Side-chain replacements in a minibinder against dihydrofolate reductase

The target was dihydrofolate reductase from an unclassified Paenibacillus.

Target sequence: MITMIACMDRDRLIGRGNDLPWKLPEDMSYFKERTMGKTVLMGRKTFESFGSRPLKNRRNVILTRDAGFTPEGAETVHSLDEALQLEPAGEELMVIGGEQIYELLLPHADCLLLTEIDASFGGGDAFFPSFREEEWRLADSYPGKGDEKLGVAYRFNRYERVKD

Starting binder sequence: SEIEEKAFLELAEAVAKDPDDEDKVDELIQYFADKYGLDREKLKNFIENALYMAEFLDMSLEEYVKFAIEQQRRKKDDKDDKDDKDDKDDQ

Predicted structure:
């Protein structure tokens, strides 16, 4: 089972250079809860945004074309086919970004876990791919508890791929 | 710069003693901005990002800041060699 997890604004913004446009502790907790103990797949830019430090208690795998990239504490794969072979039997492969990795894996994803912030921050250079509503069912949705520094509403949405 | 790096480390060491006291953190930001002649907003953005990322990565604030400074030094070395190695959407 392949699950994509992201936090995005109204325009699907997920990144602005090497900075996060927001700091959202409830989303951090949600992300940790949903990824803990699982295999996480990311691009090199996302790994570098973590300070090139693997996420603890998760199997960290980086999809990159750079065969010379040898990250400490993480594995590398070099193609979509290699990444798809990571899917553990009866478990989730968690796709955690960035934009190119989401775009590559979206056709193979079964589930989208999207924290959707009800604002447009602007100035972004990385976006979650658009996806067709006829291909995805909103299976669960609940509001975040709120955040004083953020000052806007956000929701935790779970989309499941529509099966024939 | 070496001055900014020193300010970042000293600020992180001081904030780590009571990271949840927002008033104290704000006082420390101003203190080190004045001490080193640095932009208050730059120090604020640095320490707020560091606190968030340290919690996200399950690291101490001091460990994260030392690691982040090392990464910036490596990126400067790589940038001198590597401006044309970025992955772009042209694949």
């Amino acid at each position: 089972m392949i699950t994509m997890i992201a936090c995005m604004d109204r325009d699907r913004l997920i990144g602005r250079g090497n900075d996060l446009p927001w700091k959202l502790p409830e989303d951090m907790s949600y992300f940790k809860e949903r990824t803990m103990g699982k295999t996480v797949l990311m691009g090199r830019k996302t790994f570098e945004s973590f300070g090139s430090r693997p996420l603890k208690n998760r199997r960290n795998v980086i999809l990159t074309r750079d065969a010379g990239f040898t990250p400490e504490g993480a594995e590398t794969v070099h193609s979509l086919d290699e990444a798809l072979q990571l899917e553990p039997a009866g478990e989730e492969l968690m796709v955690i970004g960035g934009e190119q990795i989401y775009e590559l894996l979206l056709p193979h994803a079964d589930c989208l876990l999207l924290t959707e912030i009800d604002a447009s921050f602007g100035g972004g250079d990385a976006f979650f791919p658009s996806f067709r509503e006829e291909e995805w069912r909103l299976a669960d949705s609940y509001p975040g508890k709120g955040d004083e520094k953020l000052g806007v509403a956000y929701r935790f949405n779970r989309y499941e791929r529509v099966k024939d | 710069s070496e001055i900014e790096e020193k300010a970042f480390l000293e600020l992180a060491e001081a904030v780590a003693k009571d990271p949840d006291d927002e008033d104290k953190v704000d006082e420390l930001i101003q203190y080190f901005a004045d001490k080193y002649g640095l932009d208050r907003e730059k120090l604020k953005n640095f320490i707020e990002n560091a606190l968030y990322m340290a919690e996200f990565l399950d690291m101490s604030l001091e460990e994260y800041v030392k690691f982040a400074i090392e990464q910036q030094r490596r990126k400067k070395d790589d940038k001198d060699d590597k401006d044309d190695k970025d992955d772009k959407d042209d694949q």

All structures and binding changes described here were computed, not measured.

The first mutant, D89P+Q91S, was predicted to leave binding essentially as it was. Both positions lay in the binder's tail, where Asp89 had no steady partner and Gln91 only grazed the target's Gln100. The pose shifted and neither new residue held a contact, but there had been little to lose. The starting design remained the baseline, the best design so far.

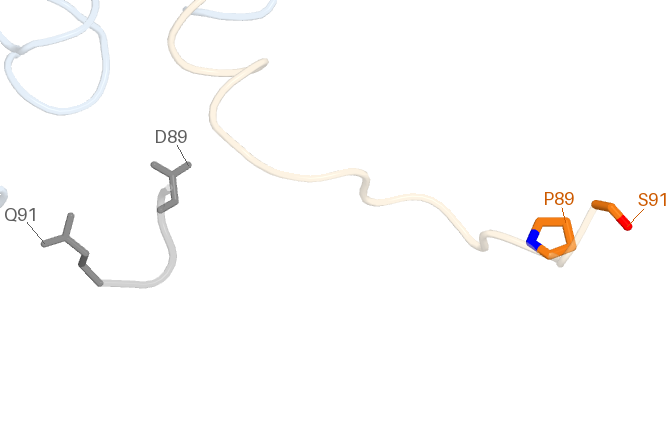
D89P+Q91S, with the old binder laid onto the new pose and no target residue near enough to draw; in the close-ups, old side chains are gray, new ones orange and target residues blue. Here and below, any dashes link polar atoms that lie close in one sampled model; the text follows the consensus of the predictions, so the two can differ.

Per the model, F56Y+L57I probably lowered affinity sharply. In the binder's third helix, Phe56 had nestled against the target's Met28, Phe31, Phe50 and Leu55, while Leu57 leaned on Phe50. The mutant could not be placed on the target with confidence and was dropped. A hydroxyl may have been unwelcome in that oily patch, or the branching of isoleucine may have spoiled the fit; the two effects could not be separated.

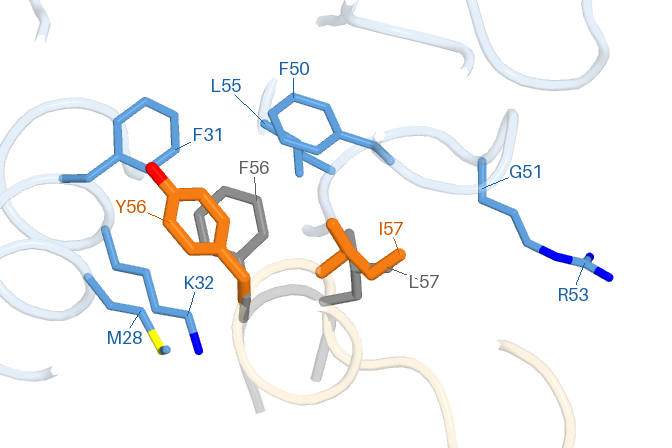
F56Y+L57I, shown with target residues including Met28, Phe31, Phe50 and Leu55.

Relative to the baseline, I29V seemed to leave predicted complex formation unaffected. Neither isoleucine nor the smaller valine at this position in the binder's second helix made lasting contact with the target. The pose moved, but the baseline stood.

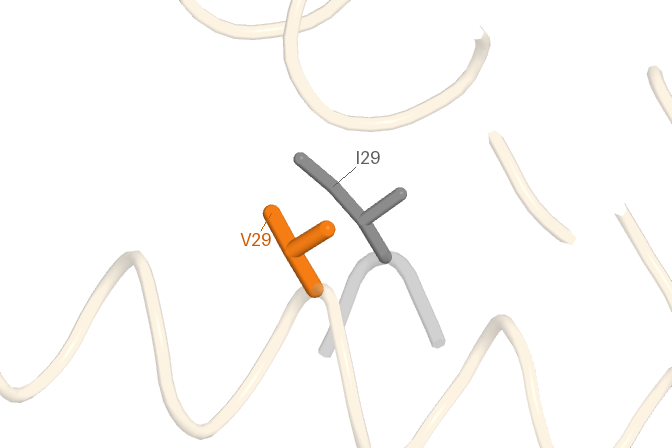
I29V, with no target residue close enough to be drawn.

A12G+F67L in the binder strengthened predicted binding. Position 12, in the first helix, was out of steady contact before and after. In the fourth helix, Phe67 had rested on the target's Gly51, Ser52 and Arg53, whereas Leu67 met only Arg53 in a shifted pose. A smaller hydrophobic side chain may have let the helix settle better, but the contacts did not explain the gain, and neither replacement was tested alone. This mutant became the baseline.

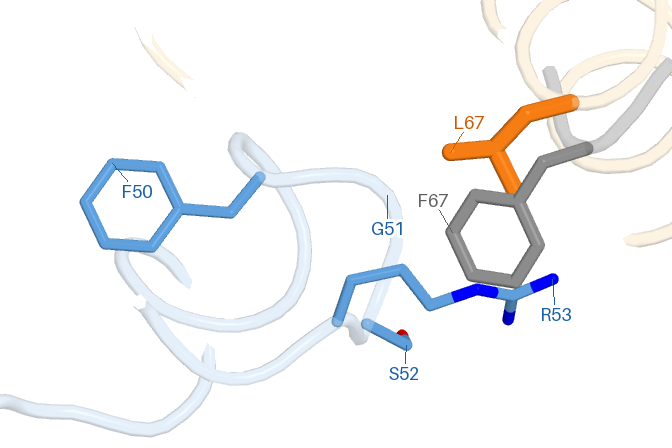
F67L beside the target's Phe50, Gly51, Ser52 and Arg53.

According to the model, N45K+N49D probably boosted affinity. In the binder's third helix, Asn45 had lacked a partner and Asn49 had only brushed the target's Leu20 and Lys23. Now Lys45 formed a salt bridge with the target's Asp19, and Asp49 formed one with Lys23 while lying against Leu20. Elsewhere, the binder's Lys75 gained a hydrogen bond to the target's Asn18, and its Tyr52 lost contact with Leu20. Matching the loop's charges plausibly outweighed the repulsion between Asp49 and nearby Asp19. Both replacements were carried forward.

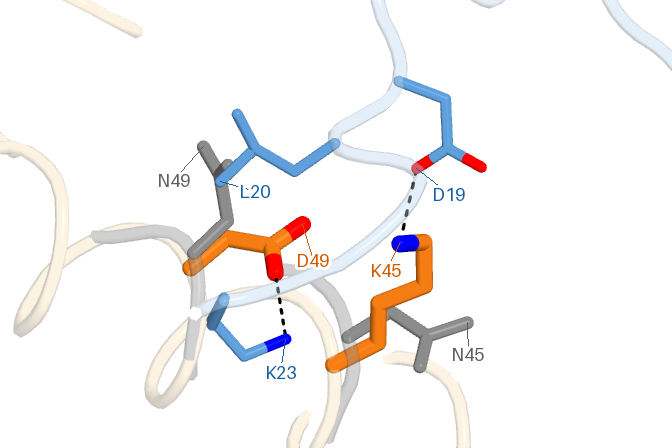
N45K+N49D facing the target's Asp19, Leu20 and Lys23.

Against this new baseline, K88R+Q91V appeared to make no real difference to predicted complex formation. The binder's Lys88 had made a backbone hydrogen bond with the target's Gln100, and its Gln91 had rested on the target's Lys45. Arg88 merely skimmed that lysine and Gln100, and Val91 skimmed Thr46. The tail's contacts thus looked dispensable, and the mutant was not kept.

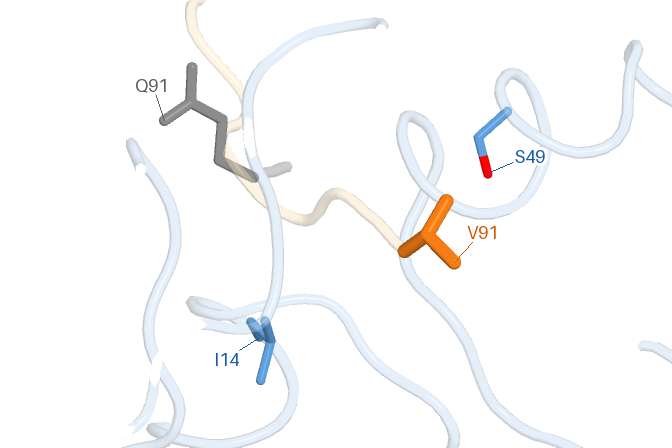
Q91V, with the old binder laid onto the new pose and the target's Ile14 and Ser49 drawn.

The single replacement L57D greatly weakened predicted binding and was rejected. The binder's Leu57 had covered the target's Phe50. Asp57 instead made a salt bridge with the target's Arg53 and a backbone hydrogen bond with Lys56. The pose shifted, and the binder's Leu67 and Gln71 lost contact with the target's Gly51 and Glu48, respectively. New polar contacts evidently could not repay the loss of hydrophobic packing.

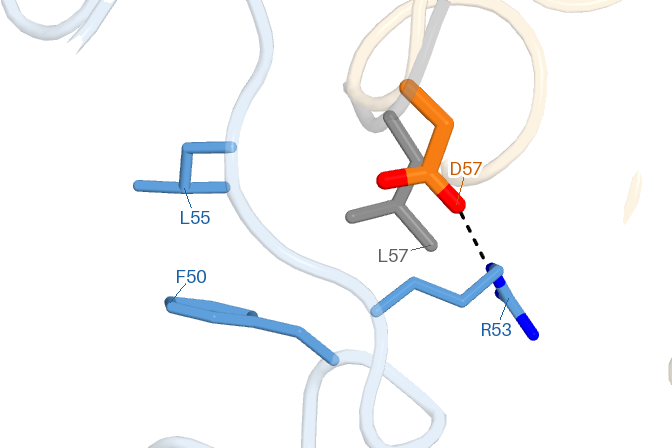
L57D near the target's Phe50, Arg53 and Leu55.

By the model's estimate, Y52I probably reduced affinity steeply. The binder's Tyr52 had lain across the target's Lys23, Leu24, Pro25 and Met28 and hydrogen-bonded to the Leu24 backbone. Isoleucine, shorter and without a hydroxyl, lost Leu24 altogether. In the altered pose, the binder's Asp49 and Met53 left the target's Leu20 for Lys23, and its Glu48 gained a salt bridge to the target's Lys149. Hydrophobicity alone was apparently not enough here, and tyrosine stayed.

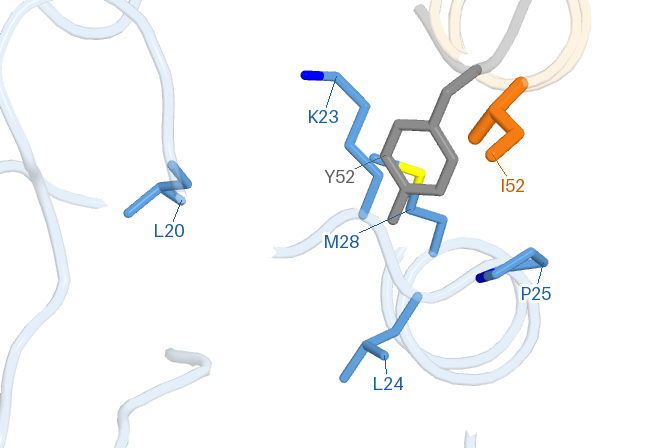
Y52I with the target's Leu20, Lys23, Leu24, Pro25 and Met28.

Compared with the baseline, D58E seemed neither to favor nor to disfavor the modelled complex. In the loop after the binder's third helix, Asp58 had formed a salt bridge with the target's Lys32 and a backbone hydrogen bond with Lys56. The longer glutamate kept these and also reached the target's Arg58, but the binder's Glu55 and Lys88 lost backbone hydrogen bonds. The changes may have cancelled, and Asp58 was retained.

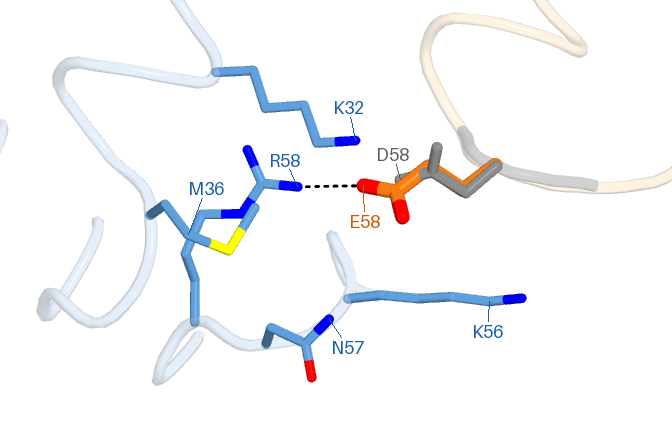
D58E among target residues including Lys32, Lys56 and Arg58.

F56D+Q71H in the binder severely weakened predicted binding, leaving no reliable pose, and was discarded. Phe56 had occupied the target's hydrophobic patch, while Gln71 had touched the target's Gly51 and hydrogen-bonded to the Glu48 backbone. Burying a carboxylate in place of an aromatic ring is costly and was the likelier cause, although histidine may have contributed.

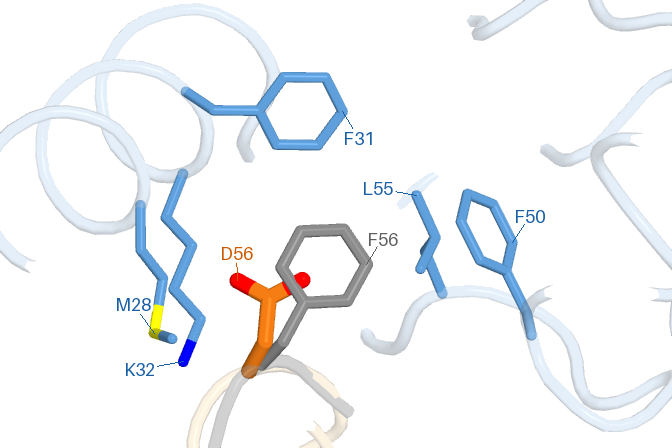
F56D laid onto the earlier design's pose, with the target's Met28, Phe31, Lys32, Phe50 and Leu55.

Per the model, Q71M probably raised affinity. In the binder's fourth helix, methionine gave up the glutamine's hydrogen bond to the target's Glu48 backbone, kept its contact with Gly51 and added one with Ser49. A flexible nonpolar chain presumably suited these small residues better, since an exposed hydrogen bond competes with water and often earns little. Met71 joined the baseline.

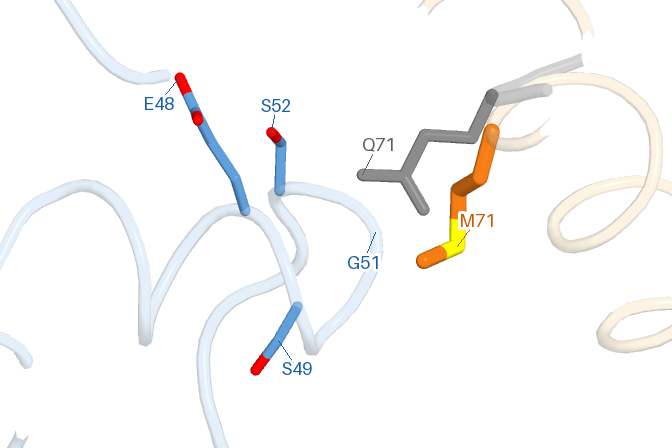
Q71M beside the target's Glu48, Ser49, Gly51 and Ser52.

Relative to that baseline, I29V+D58E seemed to leave predicted complex formation unchanged. The binder's Val29 had no steady partner, and Glu58 again added the target's Arg58 to the contacts of aspartate. The pose shifted, bringing the binder's Lys45 near the like-charged target Lys23 and costing the tail's Lys88 its hydrogen bond. Neutral separately, the replacements were neutral together and were not adopted.

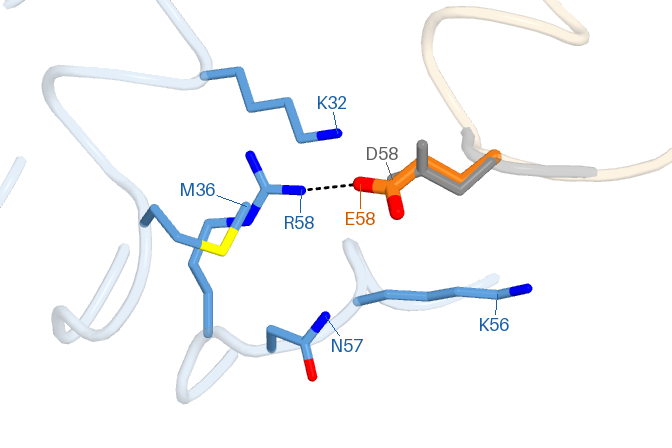
D58E with target residues including Lys32, Lys56 and Arg58.

The charge reversal D23K, in the binder's second helix, left predicted binding about as it was. Neither side chain engaged the target. The tail's Lys88 and Asp89 lost hydrogen bonds to the target's Gln100, and Asp89 lost a salt bridge with the target's Arg65, again suggesting that the tail mattered little. The baseline was unchanged.

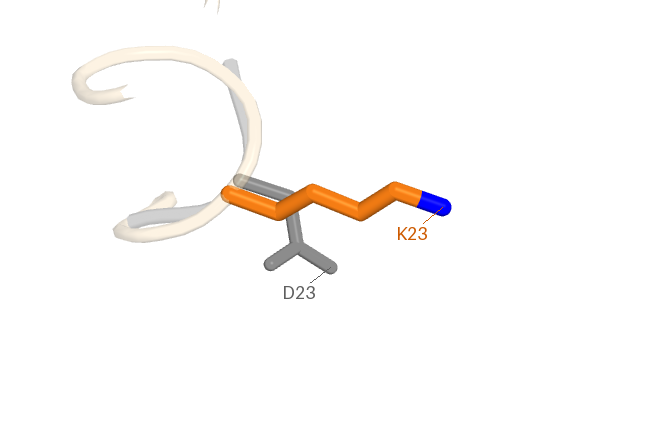
D23K, with no target residue within drawing range.

In the model, D49N+F56D probably cut affinity drastically. It removed both the charge with which the binder's Asp49 had paired with the target's Lys23 and the ring of Phe56. No trustworthy pose emerged, and the mutant was set aside. Because the starting design had docked with Asn49, suspicion fell mainly on Asp56.

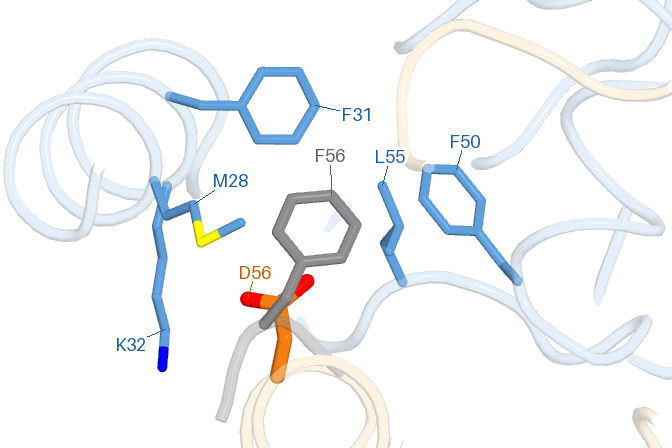
F56D with the target's Met28, Phe31, Lys32, Phe50 and Leu55.

Measured against the baseline in the model, L67E+K75L seemed to disfavor complex formation. The binder's Leu67 had lain against the target's Gly51 and Arg53, and its Lys75 had hydrogen-bonded to Asn18. Glu67 formed a salt bridge with Arg53, as did the binder's Glu63, but Leu75 found no partner, and the tail's Asp89 lost its bridge to the target's Arg65. Either the lost packing or the lost hydrogen bond could have been responsible, and neither replacement was kept.

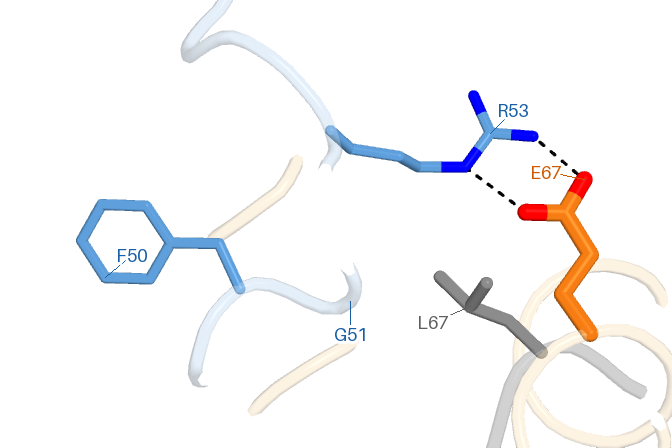
L67E near the target's Phe50, Gly51 and Arg53.

D58E+Q72R in the binder left predicted binding much the same. Glu58 exchanged the target's Lys32 for Arg58 as its salt-bridge partner and held on to Lys56. Position 72, in the fourth helix, stayed out of steady contact, and the tail again released the target's Arg65. Swapping one basic partner for another apparently gained nothing, so the baseline stood.

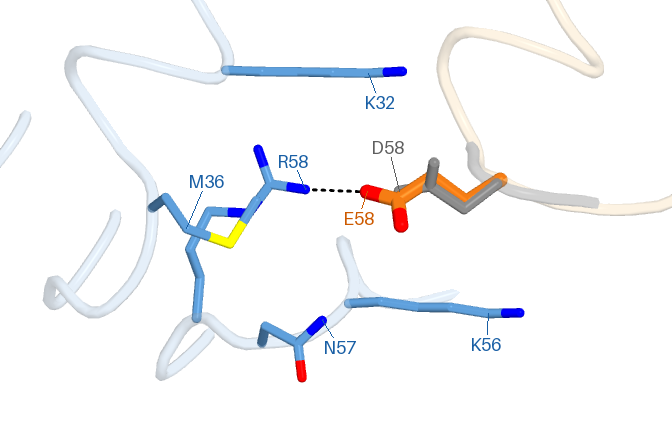
D58E shown with target residues including Lys32, Lys56 and Arg58.

The best design overall carried A12G+N45K+N49D+F67L+Q71M. It had a confidently modelled interface and was predicted to bind far better than the starting design.

Final binder sequence: SEIEEKAFLELGEAVAKDPDDEDKVDELIQYFADKYGLDREKLKKFIEDALYMAEFLDMSLEEYVKLAIEMQRRKKDDKDDKDDKDDKDDQ

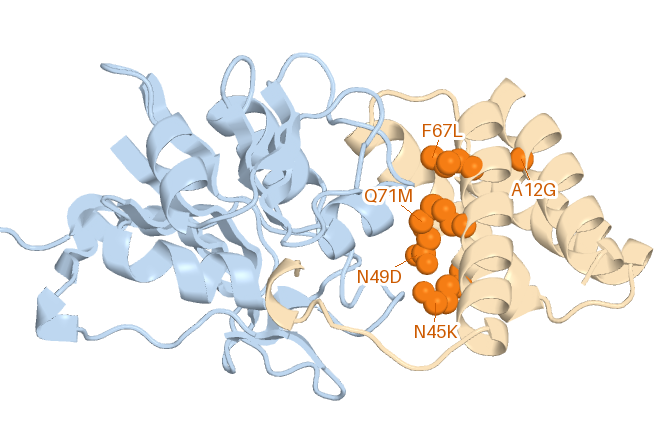
The final complex, with the target pale blue, the binder pale orange and side chains that differ from the start as orange spheres.

Taken together, the predictions favored a hydrophobic center on the binder's third helix: Phe56 against the target's Met28, Phe31, Phe50 and Leu55, Leu57 on Phe50, and Tyr52 supplying both a ring and a hydrogen bond at Leu24. Around it, they favored Lys45 and Asp49 together opposite the target's Asp19 and Lys23, either acidic residue at binder position 58, and nonpolar Leu67 and Met71 along the target's Ser49 to Arg53, with Lys75 retained near Asn18. Replacements in the tail or away from the interface mostly made little difference. The predictions argued against a small aliphatic residue at position 52, against carboxylates at 56 or 57, and against trading hydrophobic packing for salt bridges to the target's Arg53.